User: The target is ubiquitin-conjugating enzyme E2 2 from Pezizomycotina: MAEMAQRILMNEFKQLSKEKWTNIELINENVFEWSVALIVLNEESMYYGGYFKAKMTFPRNYPHSPPDFKFIRPLYHPNIYPDGRLCISILHPPGDDEMSGETAAERWSPVQRVETVLISILSLLDDAEVSSPANVDAGVMLRNKPVEYKEMVRKDLELSKQDIPADFVMPTHETAWKKEKDEGEFDMSWEDSDAESLDFGGSESDMDEDQEMDSDFEGDEEDEDEEDTPMKR

The starting minibinder has 74 residues: LSKFAKKMLKKVNPKISEKKFEKIVKFELKELKENGIEVSEEQVEATIIELLKIMPHIKKPGIVFRTGVGYFLQ

Structure prediction before any mutation:
Amino acid sequence: MAEMAQRILMNEFKQLSKEKWTNIELINENVFEWSVALIVLNEESMYYGGYFKAKMTFPRNYPHSPPDFKFIRPLYHPNIYPDGRLCISILHPPGDDEMSGETAAERWSPVQRVETVLISILSLLDDAEVSSPANVDAGVMLRNKPVEYKEMVRKDLELSKQDIPADFVMPTHETAWKKEKDEGEFDMSWEDSDAESLDFGGSESDMDEDQEMDSDFEGDEEDEDEEDTPMKR
Amino acid sequence: LSKFAKKMLKKVNPKISEKKFEKIVKFELKELKENGIEVSEEQVEATIIELLKIMPHIKKPGIVFRTGVGYFLQ
Repeated sequence: MAEMAQRILMNEFKQLSKEKWTNIELINENVFEWSVALIVLNEESMYYGGYFKAKMTFPRNYPHSPPDFKFIRPLYHPNIYPDGRLCISILHPPGDDEMSGETAAERWSPVQRVETVLISILSLLDDAEVSSPANVDAGVMLRNKPVEYKEMVRKDLELSKQDIPADFVMPTHETAWKKEKDEGEFDMSWEDSDAESLDFGGSESDMDEDQEMDSDFEGDEEDEDEEDTPMKR
Repeated sequence: LSKFAKKMLKKVNPKISEKKFEKIVKFELKELKENGIEVSEEQVEATIIELLKIMPHIKKPGIVFRTGVGYFLQ
């Protein structure tokens, strides 16, 4: 079990080491403990240019159980505890907490990877879930005083830059875009003819009549906003 | 491909074809099986659909991952 987890994690580490939006290292050469830095390359983000260090710790039965993720320098954010731990559904154990209101699909699954976890965390930074706060004050400020919230983010962004290693060259949006384009932009082999000829079973299916049903709007009666969604926009 | 997955895919990201989604699911199933991880096709479908909900918010080049979803978004 730990041997499978070690093999999977080493492969993920090798693949992620090629990415520009993260900087990863093994802590004490231990495959089960990673130092991770998230680098925000989205120019529209309040966090653009930040270098946010975290520690990931993996269970011996990875990927059957989720890793732990904790920011070394806590961020002021509705879903980040003051000690740096993160409240995010994909890191919650599979299928056991009906009190949370999360579906099984929203929680941890062995299909998840470190890459997908880190991408989900990057998305959460700019799209906070205010209905389940780990930091109530941050959630209230985001909702009621967005200018002050942005100033708190700016302070965290500046502090994060102290954690950039001296020999590390920070990527920019343009340098990351250029290299990604050159390296793997055109991947014809992904969809060449053999994938199409292989899966013959679903063509000519007789299930084409459900396009006039368009009854997909039947279910937006969420009669329960635990927190009345503010109608501001 | 289940009817539930077809409906959710259209709701979450109508630009992604069912054929492309099936290729992503098949790729992930093969990779998980090669690693000795047993999951149902439905579990893979559901997880990828959840990831697709956040991918429009990750709009920047340089975020590429080895899951089938990452290949799909290149």

Where does it sit?

Model: Mainly along the target's Ser109 to Ser123, a loop and helix that expose hydrophobic Val111 and Ile119. The binder's third helix follows this stretch, its second helix reaches target Ile8, and the loop after the third meets target Trp21 and Glu115. All structures and binding outcomes here are computed predictions, with no experimental measurement behind them.

User: What happens to the binder with alanine in place of Thr47 and asparagine in place of Met55?

Model: Predicted binding is greatly reduced. Both lie in the third helix, where Thr47 hydrogen-bonds to target Ser109 and rests against Val111 and Gln112, while Met55 only grazes target Ile119. The mutant cannot be placed reliably, so its contacts are unknown.

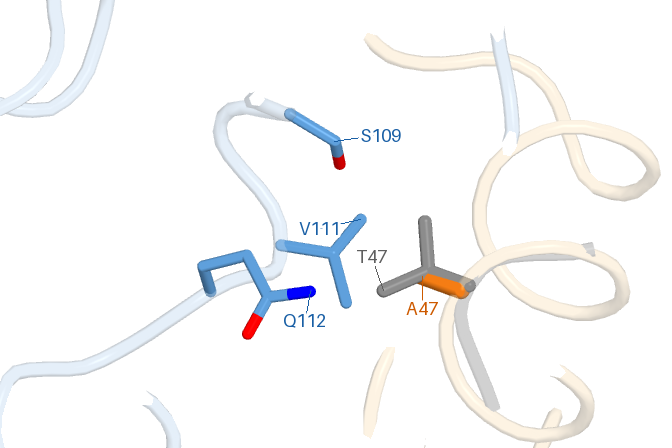
Alanine (orange) in place of Thr47 (gray), overlaid on the earlier pose, with target Ser109, Val111 and Gln112 (blue). In every panel, a dashed line is a polar contact in that particular model; only those that persist from model to model count as bonds in the text.

User: And tryptophan in place of Phe27, with tyrosine in place of Gln43?

Model: Predicted binding is reduced. Position 27 makes no lasting contact either way. Tyr43 reaches target Ala104 and Ser109, but the binder shifts and its Thr47 loses the Ser109 hydrogen bond, possibly crowded out by the ring.

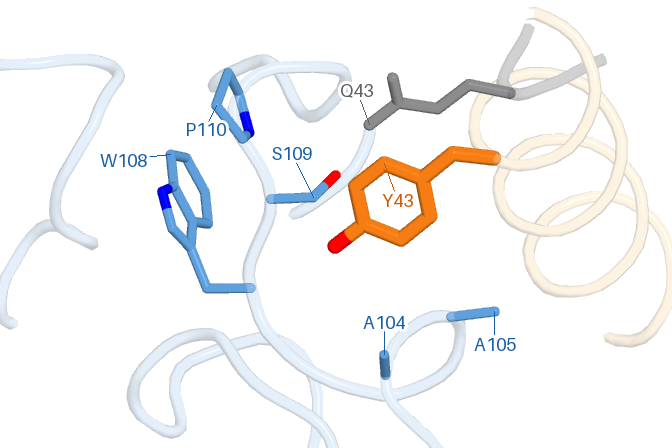
Tyrosine in place of Gln43, with target Ala104, Ser109 and Pro110.

User: What about arginine in place of Lys26 and lysine in place of Gly62?

Model: These reduce predicted binding. Position 26 stays off the interface, and Lys62, in the loop, merely brushes target Ser189. The binder's Ile63 loses target Trp21 and its Ile58 loses target Ser123, suggesting that glycine's flexibility helps seat this region.

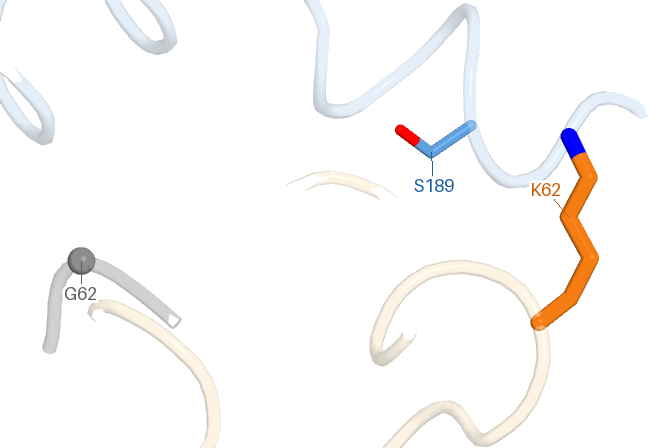
Lysine in place of Gly62 near target Ser189, with the old binder overlaid on the new pose.

User: Serine in place of Glu34 and valine in place of Leu51?

Model: Predicted binding is essentially unchanged, so the start remains the working design. Position 34 has no stable partner, and the smaller but still hydrophobic Val51 keeps leucine's contact with target Thr116.

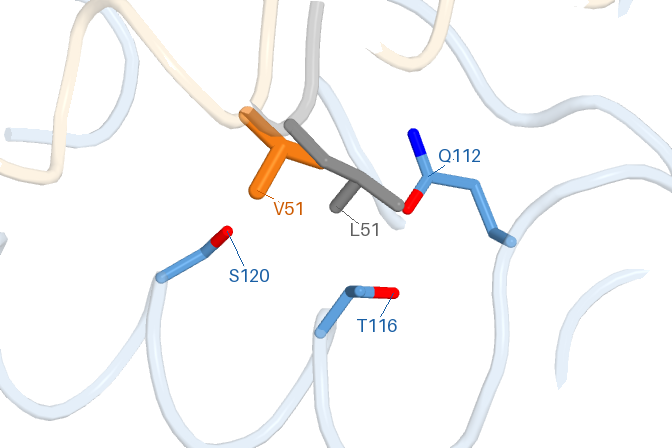
Valine in place of Leu51, with target Gln112, Thr116 and Ser120.

User: Methionine in place of both Leu1 and Phe65?

Model: Predicted binding is improved, and this mutant becomes the working design. Position 1 stays free of the target. In the loop, Met65 keeps target Ile119 and lies against Glu115, where Phe65 makes a backbone hydrogen bond. The binder's Lys60 gains a salt bridge to target Glu44. A flexible side chain may let the loop settle, though neither mutation is tested alone.

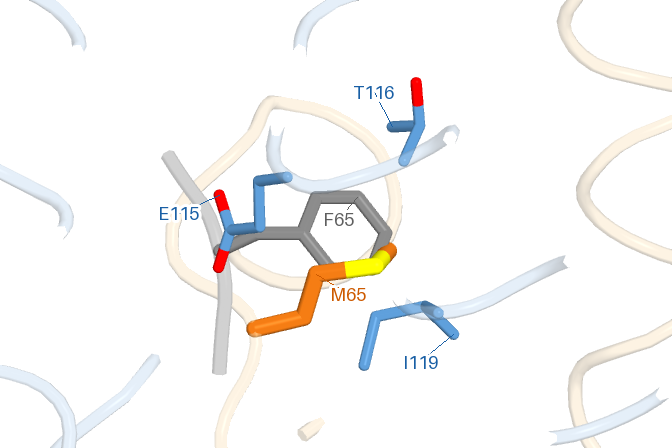
Methionine in place of Phe65 near target Glu115 and Ile119, with the old binder overlaid on the new pose.

User: How about lysine in place of Leu32 and alanine in place of Tyr71?

Model: The pair reduces predicted binding. Lys32, in the second helix, still touches target Val111 and adds hydrogen bonds to the nearby backbone, but brings positive charge close to target Arg113. Ala71 gives up tyrosine's hydrogen bond to target Glu191. Either could be costly.

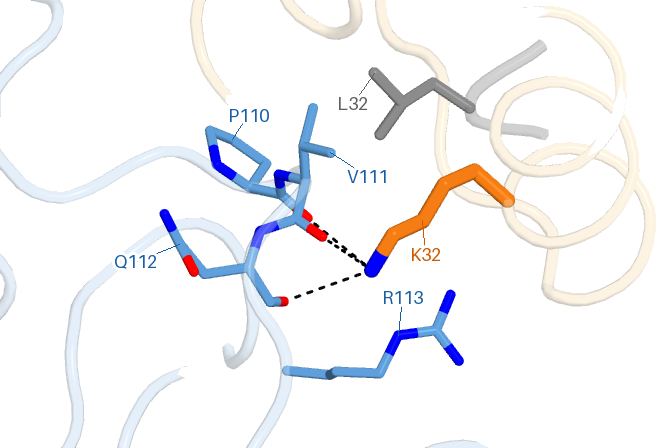
Lysine in place of Leu32, with target Pro110, Val111, Gln112 and Arg113.

User: What does methionine in place of Pro61 do?

Model: It improves predicted binding and is carried forward. At the end of the third helix, proline only skims target Leu41, Asn42 and His173, whereas methionine reaches target Ile119 and Leu122. Covering that hydrophobic patch probably helps, as may a shift that lets the binder's Lys59 form a backbone hydrogen bond with target His173.

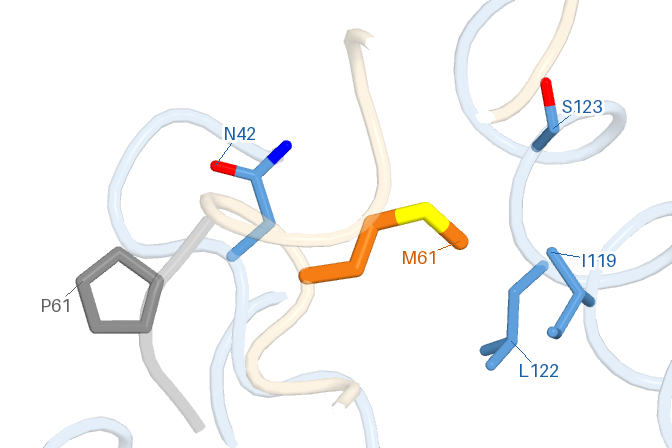
Methionine in place of Pro61 near target Ile119 and Leu122, with the old binder overlaid on the new pose.

User: Alanine in place of Glu50, with arginine in place of Gly62?

Model: Predicted binding is reduced. Ala50 removes a like charge near target Glu106 but loses its contacts there, while Arg62 gains hydrogen bonds to target His173. The contacts give no clear explanation, though losing glycine may again strain the loop.

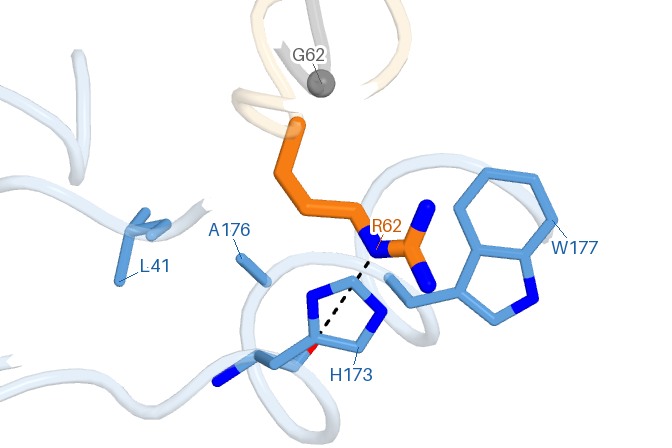
Arginine in place of Gly62, with target Leu41, His173 and Trp177.

User: Glutamine in place of Leu51 and tyrosine in place of Met65?

Model: This mutant has reduced predicted binding. Gln51 trades packing against target Thr116 for a hydrogen bond to Gln112, and Tyr65 sets a ring against target Thr116 and Ile119. Polarity at 51 or renewed aromatic bulk at 65 could be responsible.

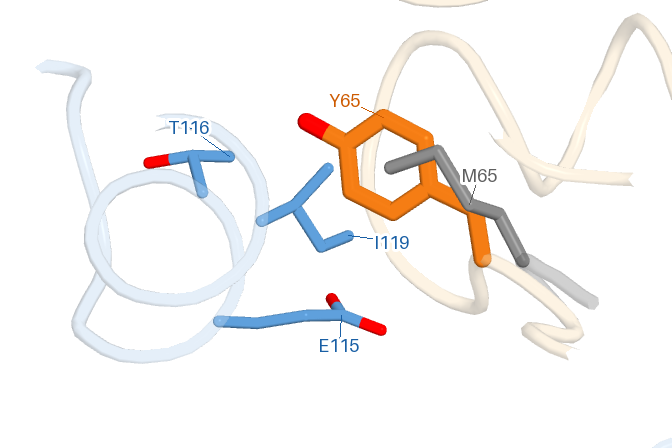
Tyrosine in place of Met65, with target Glu115, Thr116 and Ile119.

User: And phenylalanine in place of Asn35, with histidine in place of Glu50?

Model: Predicted binding is improved, and both join the working design. Phe35, in the second helix, gives up a backbone hydrogen bond to target Arg7 but covers Met4 and Arg233 as well as Ile8. His50 hydrogen-bonds to target Ser120, whereas glutamate sits beside the target's acidic Glu106. Added hydrophobic burial and relief of repulsion may both contribute.

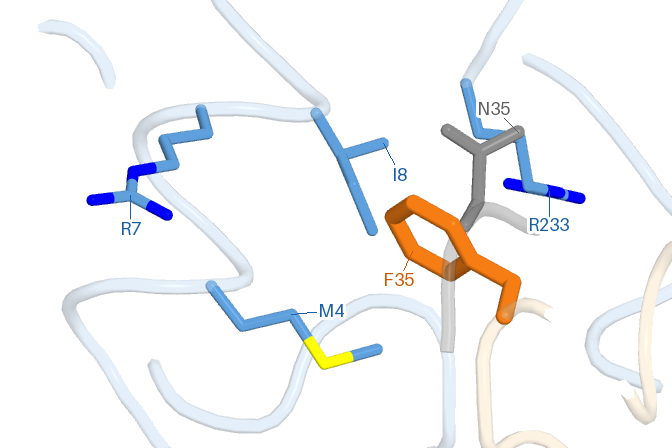
Phenylalanine in place of Asn35, with target Met4, Arg7, Ile8 and Arg233.

User: Isoleucine in place of Gln43 and leucine in place of Ile58?

Model: Predicted binding is sharply reduced. Position 43 moves from target Ser109 to Met99, while position 58 keeps target Ile119. The cost may lie in the altered pose, where the binder's Phe35 loses target Met4 and its Ile54 loses target Ser120 and Ser123.

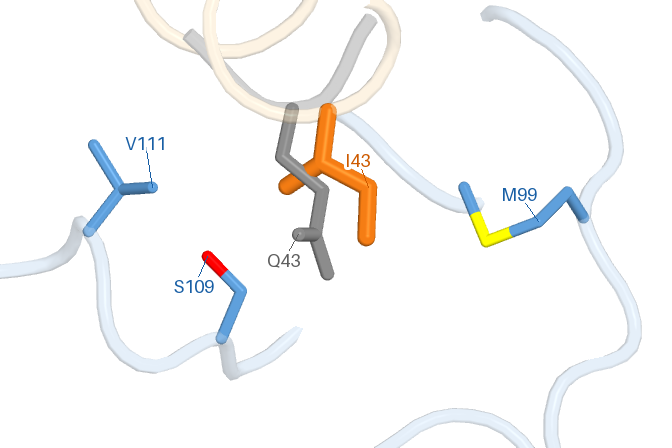
Isoleucine in place of Gln43 near target Met99 and Ser109, with the old binder overlaid on the new pose.

User: What about arginine in place of Lys59 and lysine in place of Arg66?

Model: They leave predicted binding about unchanged and are not kept. Position 59 still only grazes target Trp177. Lys66 retains the salt bridge to target Glu19 and exchanges Glu183 for Glu180, so either positive side chain seems to serve.

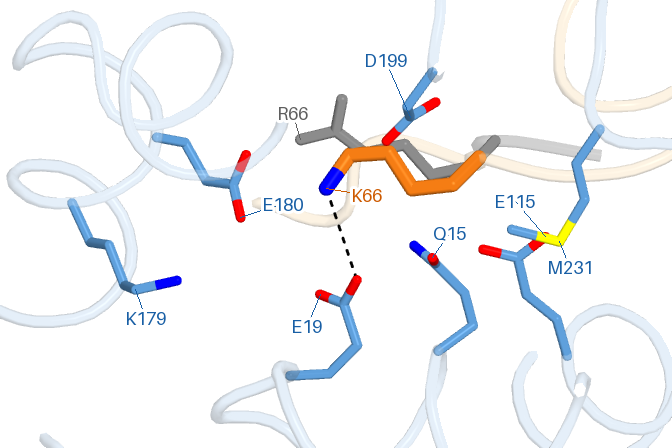
Lysine in place of Arg66, with target Gln15, Glu19, Glu115 and Glu180.

User: Glutamate in place of Ile16 and phenylalanine in place of Val44?

Model: Predicted binding is greatly reduced. Loop position 16 has no stable target contact, and Phe44 meets target Val111 as valine does, so their own contacts explain little. The new charge or bulk may disturb the binder's fold; its Ile54 again leaves target Ser120 and Ser123.

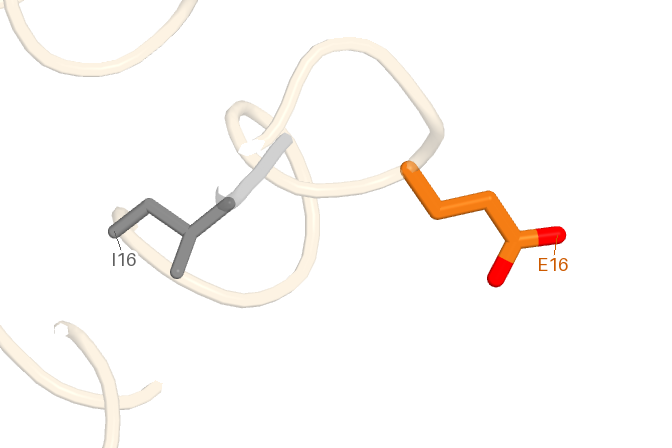
Glutamate in place of Ile16, with the old binder overlaid on the new pose and no target residue close enough to draw.

User: Leucine in place of Lys60?

Model: This alone strongly reduces predicted binding. Lysine lies against target Asn42 and forms a salt bridge with Glu44. Leucine loses both and only brushes target Thr116, suggesting that the charge pair anchors this end of the third helix.

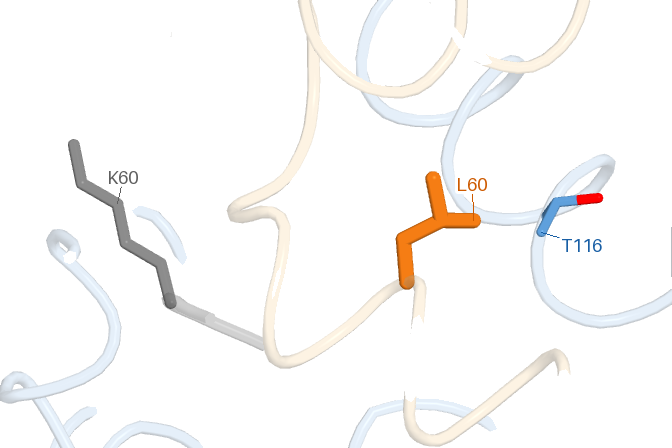
Leucine in place of Lys60 near target Thr116, with the old binder overlaid on the new pose.

User: Aspartate in place of Glu42, with lysine in place of Ile54?

Model: Predicted binding is much reduced. Position 42 loses only a marginal contact with target Ala105. Ile54 fits against target Ile119, Ser120 and Ser123, whereas lysine offers just a hydrogen bond to Ser123. The lost packing is the likelier cause.

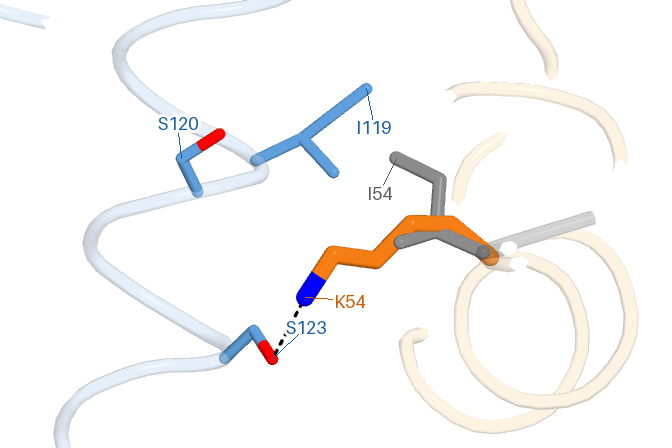
Lysine in place of Ile54, with target Ile119, Ser120 and Ser123.

User: What do alanine in place of Thr47 and asparagine in place of Met55 do in this working design?

Model: They reduce predicted binding, less severely than in the starting design. Ala47 keeps target Val111, and position 55 has no lasting contact either way. The effect may be indirect, since the binder's Phe35 loses target Met4 and its Ile37 loses target His64 and Pro110.

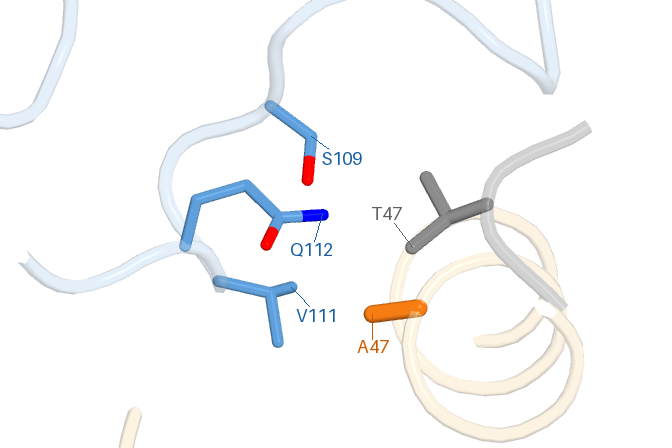
Alanine in place of Thr47, with target Ser109, Val111 and Gln112.

User: Tyrosine in place of Ile54 and methionine in place of Lys59?

Model: Predicted binding is greatly reduced. Tyr54 keeps target Ser123 but loses Ile119 and Ser120, while Met59 gains a backbone hydrogen bond to target His173. The ring may fit poorly in isoleucine's space, though the two effects cannot be separated.

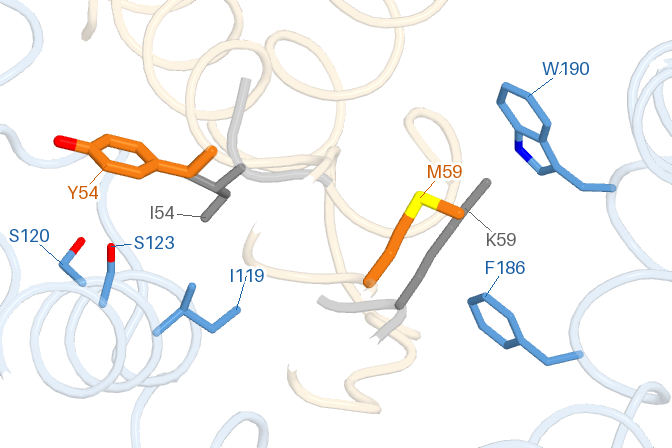
Tyrosine in place of Ile54 and methionine in place of Lys59, with target Ile119, Ser120, Ser123, Phe186 and Trp190.

User: Which design is best overall?

Model: The one carrying Met1, Phe35, His50, Met61 and Met65, whose predicted binding is greatly improved over the start and whose interface is modelled with confidence: MSKFAKKMLKKVNPKISEKKFEKIVKFELKELKEFGIEVSEEQVEATIIHLLKIMPHIKKMGIVMRTGVGYFLQ

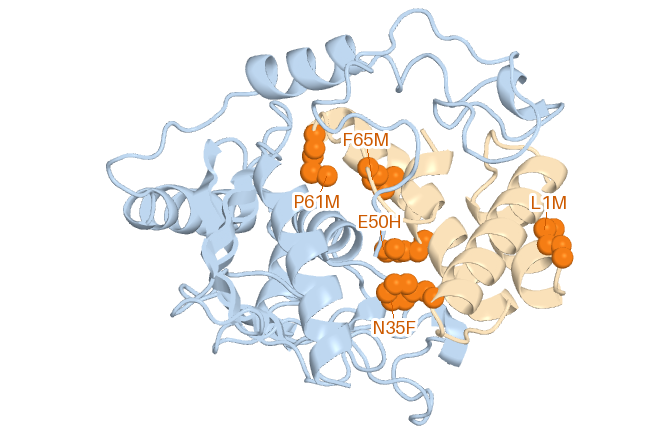
The final complex, with the target pale blue, the binder pale orange and side chains that differ from the start as orange spheres.

User: What does this target want from a binder?

Model: The predictions favor hydrophobic cover on three patches. The binder's Phe35 covers target Met4 and Ile8; its Leu32, Val44 and Thr47 surround target Val111; and its Ile54, Ile58, Met61 and Met65 cover the area around target Ile119 and Leu122. Flexible methionine suits 61 and 65, and leucine or valine suits 51.

Around these patches they favor matched polar groups: lysine at 60 for target Glu44, arginine or lysine at 66 for target Glu19, and histidine at 50 for target Ser120.

They disfavor losing the charge at 60, lysine or tyrosine at 54, positive charge at 32 beside target Arg113, long basic side chains in place of Gly62, and the replacements tried for Gln43, Val44 and Thr47. Only positions 60 and 61 are mutated alone, so the other preferences are less certain.